A tryptophan on a β-strand near the C-terminus was the most distinctive residue of the site studied here, on a lipoprotein from Sporosarcina. It offered a broad aromatic surface on strands otherwise rich in charged and polar side chains.

The target sequence was: MRQLVYMGMCVLLLAACGNREDLNNERTAKQEVMSSQLKTGAFAKEKNPETRQKLVESVLKDTKFGDFVSVEGLDTKEPYSLEIEYKGKENLSEKMTIKSMQLTVRDAVYAIKELGLNIDNISVNVKYPFTDNYGNSFYRYVIKSNYSGSTVERLNADRKKFKEENLPIVADEWWSHPSFE

The starting design, a 67-residue minibinder, was: LNLDLNDPADGFIVRQVRKFPPEAREQWEREVREELARRGVADDDVDGRSQVMWRVYLRVKRRLEAQ

Predicted structure:
Amino acid sequence: MRQLVYMGMCVLLLAACGNREDLNNERTAKQEVMSSQLKTGAFAKEKNPETRQKLVESVLKDTKFGDFVSVEGLDTKEPYSLEIEYKGKENLSEKMTIKSMQLTVRDAVYAIKELGLNIDNISVNVKYPFTDNYGNSFYRYVIKSNYSGSTVERLNADRKKFKEENLPIVADEWWSHPSFE
Amino acid sequence: LNLDLNDPADGFIVRQVRKFPPEAREQWEREVREELARRGVADDDVDGRSQVMWRVYLRVKRRLEAQ
């Protein structure tokens, strides 16, 4: 009991100013171990819905390109119809921002592919903050995309060989906001 | 950056729905209303309404493709 709580809390709370790099390295190493365990198919056998939700959320959060918001569709029978939402991060330019958001979508699709879930389809949607003509700020969708289970299977297993700029070509549905053309 | 008060994402969804046969378009409209009500999505919840429109579009499209 205490050992499990100690493990979870100690990993996250070791950071200090001079040790921030070491904490990031420990987190990265633990994320690599978790990813390896998920790749061996252990996750595909998880039957507890709450545990399944948290594991999927943890891998979807593991991206530096966007901020994970939610995943829906894991509480039904297989094959899953997943709906994933991110908030895009502002970058130095609109070109860099759309590229970063495309990398976010790639990371999401590959995270699901690597989990080995039985997928009917995956939606990955990205929101971005805009200011209207009256000066009001609000989030609007800037990417809506959908990938069938067969599309996910066709993707090269090596994420590094897939260029995110090809997402609009391979997606079963793709839309992006005109502001990022 | 030119921002438009009309939501381009919703415009895209409506354009795709217009490609449906009339019966499927009517079903999309009906299912959108039902899901908005079931989820309690407020009339001014722009993102919630857009998400329902998108979800129902994909669901109806997949039914059409399975025929």

All structures and binding outcomes below were computed, and none was measured.

The binder's first helix laid P8, A9 and F12 against that tryptophan, W175. Its third helix crossed the target's strands, with D47 at K127, Q51 at E83, W54 against K144, S145 and E173, and Y57 and K61 at E173. Binder R55 formed salt bridges with target E72 and E83, and binder R62 with target D120. Each mutant was built on, and compared with, the best design so far, termed the incumbent.

N2H/L3F left predicted binding essentially unchanged. Both positions lay in the binder's N-terminal loop and had no stable contact with the target before or after mutation. The starting design remained the incumbent.

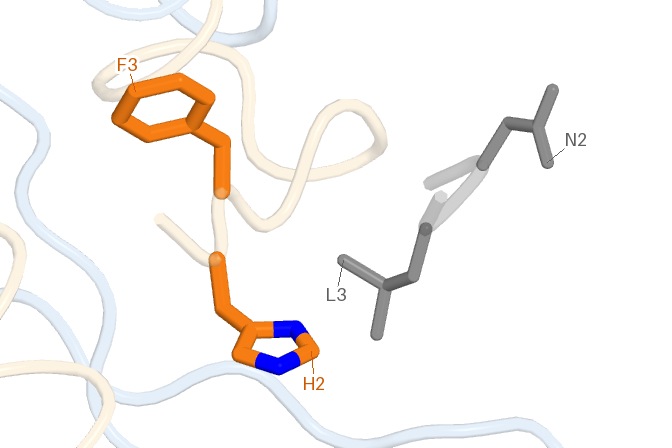
N2H/L3F, with no target residue near enough to draw; close-ups show old side chains in gray, new ones in orange and target residues in blue. Throughout, dashed lines are the polar contacts of just the one model drawn; only those that persist from model to model count as bonds in the text.

D47M/R62I was predicted to impair binding severely. These third-helix residues had formed salt bridges with the target's K127 and D120, respectively, and their hydrophobic replacements could not. The mutant could not be placed reliably on the target, and the share of each mutation was unresolved.

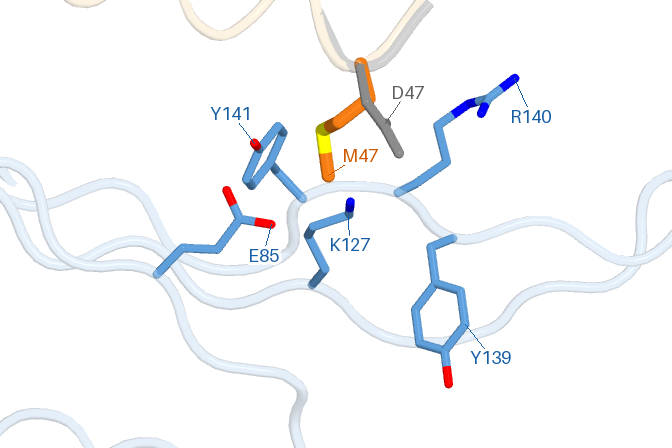
D47M superimposed on the earlier design's pose, near target K127, Y139, R140 and Y141.

A9F/Q51R gave a predicted gain and became the incumbent. F9 kept the contact with W175 and also reached the target's K144. R51 exchanged the glutamine's hydrogen bond to E83 for salt bridges with E72 and E85 and packing against Y141, while binder S50 gained hydrogen bonds to K144. A long cationic side chain plausibly suited this cluster of glutamates, although the pair did not isolate its effect.

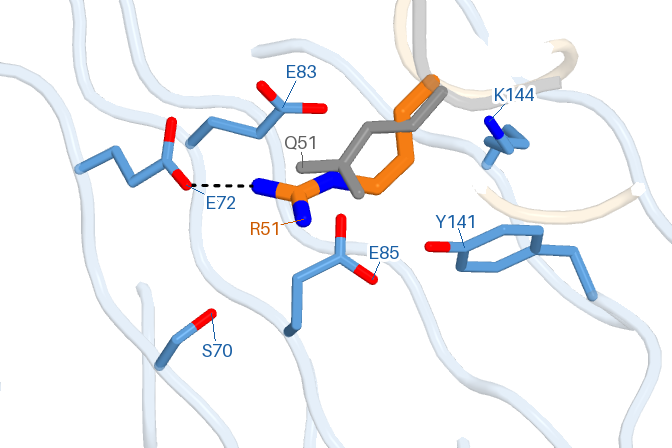
Q51R among target E72, E83, E85 and Y141.

F9W/R55K was expected to reduce affinity and was discarded. W9 touched K144 and W175, as F9 had. K55, however, held no stable contact where arginine had bridged to E72 and E83. Lysine retains the charge but lacks the reach and broad hydrogen-bonding group of arginine, which may have mattered, as may the added bulk at position 9.

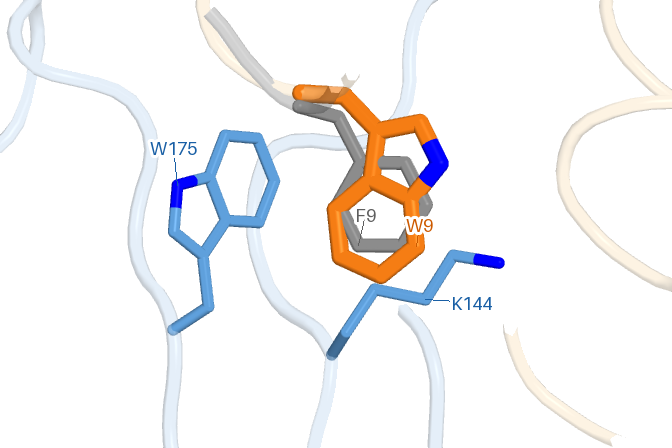
F9W beside target K144 and W175.

A large predicted loss followed F12L/K61E, for which no dependable binding mode emerged. F12 had rested on W175, and K61 had formed a salt bridge with E173. The mutant removed an aromatic ring at the former site and probably introduced charge repulsion at the latter; either could have been responsible.

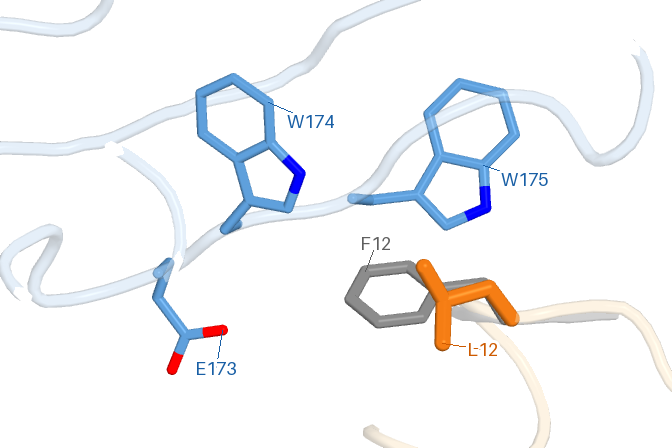
F12L overlaid on the earlier design's pose, near target E173, W174 and W175.

P8R/Q16H, both in the first helix, was predicted to impair binding sharply. P8 had lain against the target's H177 and P178, whereas R8 only grazed R140. H16 gained a hydrogen bond to the W174 backbone and a contact with W175, where glutamine had merely brushed E173. These additions apparently did not offset the loss of the compact proline, which may also have shaped the start of the helix.

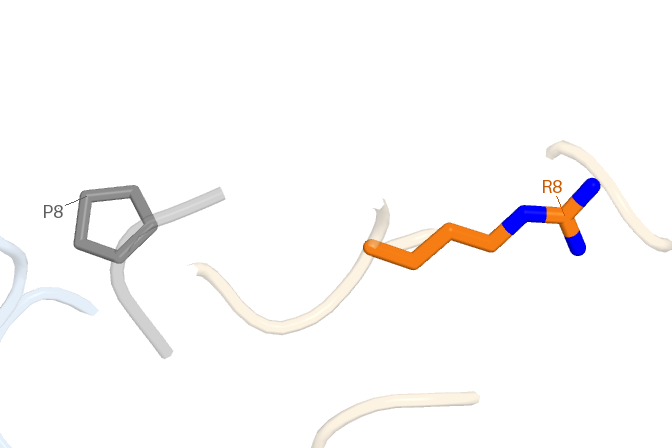
P8R, with the old binder superimposed on the new pose and no target residue near enough to draw.

D47N was predicted to improve binding and was carried forward. Aspartate had formed a salt bridge with K127; asparagine gave this up, stayed against Y141 and hydrogen-bonded to the backbone of Y139. Binder W54 also moved its hydrogen bond from S123 to N125. An amide can donate hydrogen bonds, unlike a carboxylate, and may be cheaper to bury, which could explain why it was preferred to an ion pair.

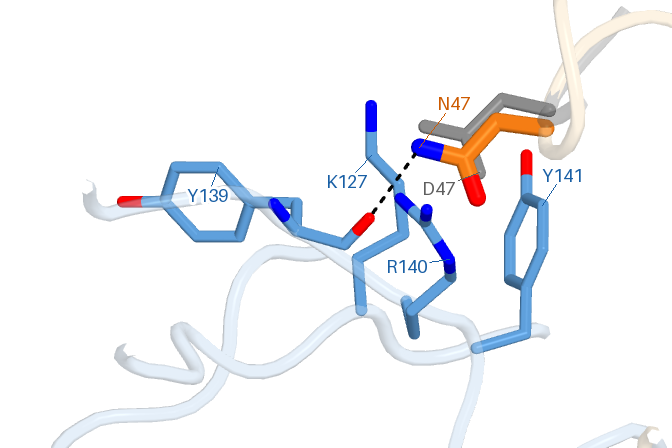
D47N with target K127, Y139, R140 and Y141.

N47D/R51D produced a predicted loss and was not retained. D47 recovered its salt bridge with K127 but lost the bond to Y139, undoing the previous gain. R51 had been paired with E72, E83 and E85, whereas D51 placed a negative charge near E83. Its new salt bridge with K144 and scattered gains elsewhere seemed insufficient compensation.

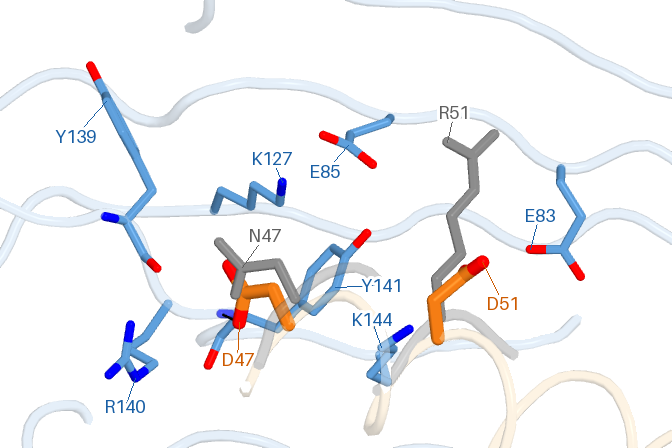
N47D/R51D amid target E83, E85, K127, Y139, Y141 and K144.

F12Q/R51M was expected to reduce affinity greatly. Q12 still touched W175, but without an aromatic ring. M51 settled against N125 and Y141 and had no charge to offer the glutamates. The binder shifted on the target, and its R39 and R55 both lost their salt bridges with E72. The result was consistent with a need for charge at 51, a ring at 12, or both.

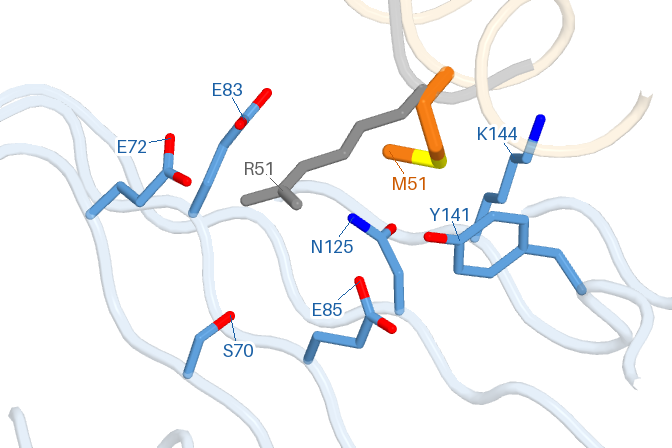
R51M near target E72, E83, E85, N125 and Y141.

N6G/F9A yielded a predicted gain and replaced the incumbent. Position 6, in the N-terminal loop, had no lasting target contact as either residue. The restored A9 gave up K144 but stayed on W175, and binder P8 regained its own contact with that tryptophan. A small residue at 9 may have let the helix sit closer, or glycine may have eased the preceding loop. Either way, the earlier gain from A9F/Q51R now seemed more likely due to the arginine.

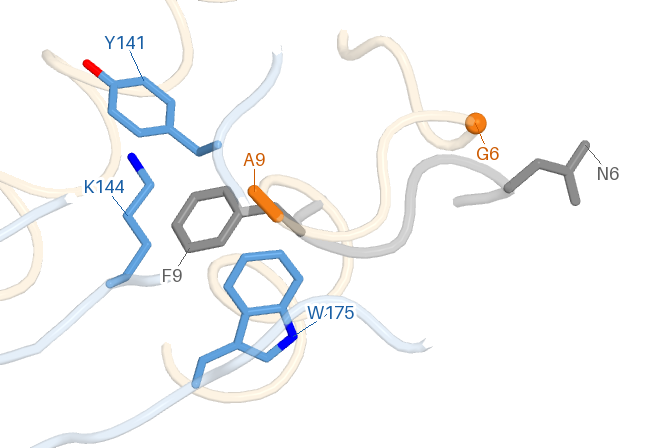
N6G/F9A, with target Y141, K144 and W175.

L58T made no appreciable difference to predicted binding, and leucine was kept. L58 had lain against the target's N146, while the shorter threonine only skimmed S123 and N146. Binder R55 traded its salt bridges for packing on E83 and a hydrogen bond to the S81 backbone. This part of the interface therefore appeared to tolerate some rearrangement.

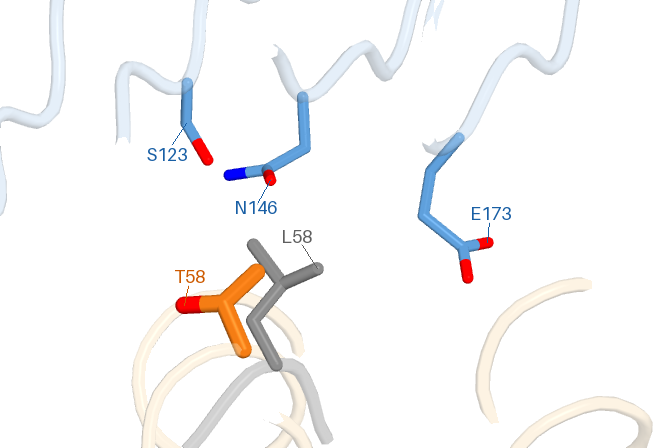
L58T near target S123, N146 and E173.

For S50I/R55N, the predicted loss was large, and no credible complex was obtained. S50 had fitted against Y141 and hydrogen-bonded to K144 through both backbone and side chain. Isoleucine is bulkier and has no hydroxyl, while asparagine at 55 could not reproduce the salt bridges with E72 and E83. Crowding and lost polar contacts were both plausible causes.

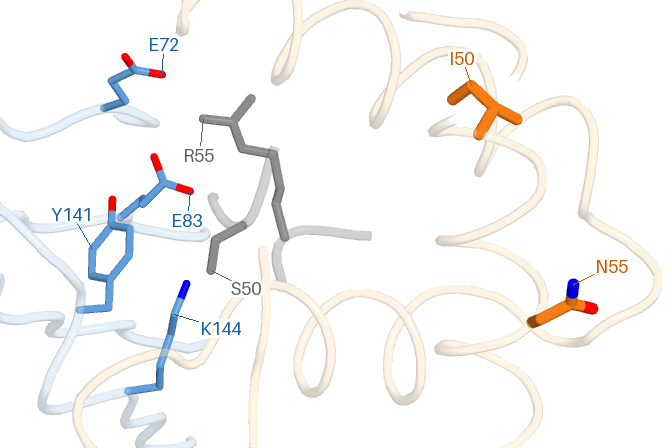
S50I/R55N superimposed on the earlier design's pose, with target E72, E83, Y141 and K144.

N47H was predicted to impair binding, so asparagine stayed. Histidine preserved the contacts with K127 and Y141 and the hydrogen bond to Y139, and added packing against Y139. Yet binder V46 lost contact with R140, and R51 disengaged from E83. The larger ring may have displaced its neighbours, suggesting that size mattered here as well as hydrogen bonding.

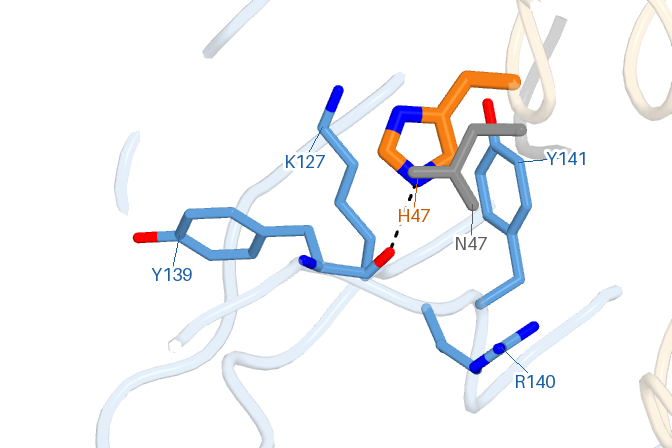
N47H with target K127, Y139, R140 and Y141.

With D7Q/Y57E, affinity was expected to fall, and the incumbent stood. In the N-terminal loop, Q7 lay against R140 and bonded to the Y141 backbone, where D7 had by then made only marginal contact. Y57, however, had packed against and hydrogen-bonded to E173, and E57 instead set a like charge beside it. That repulsion was the likelier cause, though it was not isolated.

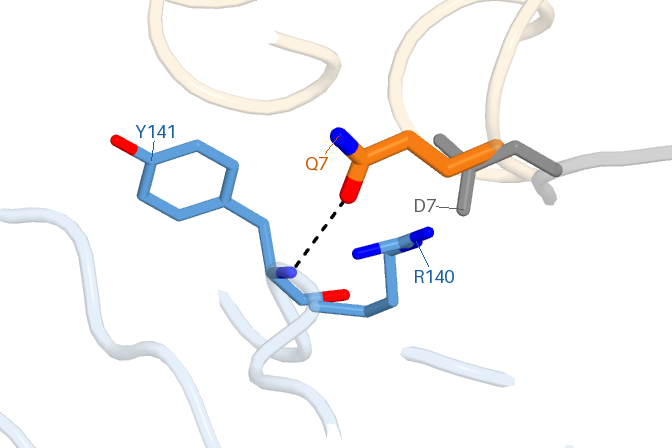
D7Q beside target R140 and Y141.

A9G/F12L resulted in a large predicted loss and was rejected. G9 scarcely reached W175, L12 met it with an aliphatic side chain in place of a ring, and P8 lost contact with it. A new salt bridge from binder D10 to K144 did not rescue the design. Thinner coverage of the tryptophan was a likely cause, and glycine may also have destabilized the helix.

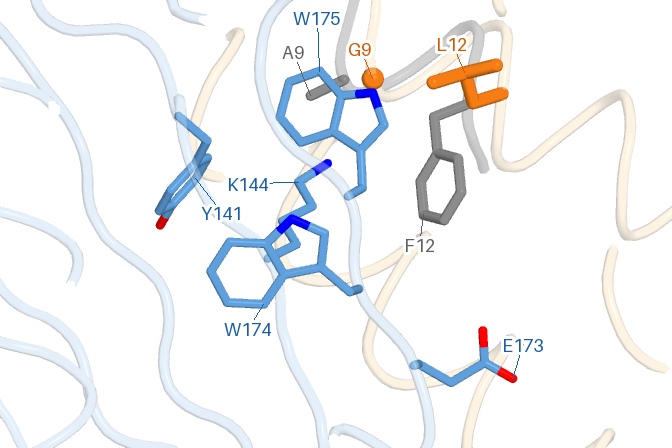
A9G/F12L near target K144, W174 and W175.

The best design overall came from the N6G/F9A mutant and differed from the start by N6G/D47N/Q51R. It was predicted to bind far better than the starting design, with a confidently modelled interface.

Its sequence was: LNLDLGDPADGFIVRQVRKFPPEAREQWEREVREELARRGVADDDVNGRSRVMWRVYLRVKRRLEAQ

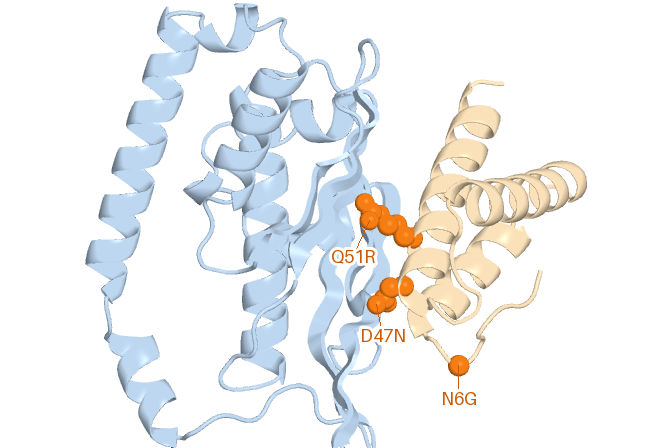
The final complex, with the target in pale blue, the binder in pale orange and side chains differing from the start as orange spheres.

The predictions favored a binder that covered the target's W175 with compact P8 and A9 and an aromatic F12. Along the third helix, they favored a small neutral amide at 47 beside the Y139 backbone, a small hydroxyl at 50 for K144, and arginines at 51 and 55 facing the glutamates around E72 and E83. Y57 and K61 complemented the target's E173, and R62 paired with its D120. W54 sat centrally but was never varied, whereas positions 2, 3 and 58 tolerated the changes tried.

Only the preference at 47 rested on single mutations, so the others remained inferences from pairs. On that evidence, the predictions argued against acidic residues facing E83 or E173, removal of the ring at 12, replacement of P8, glycine at 9, and added bulk at 47 or 50.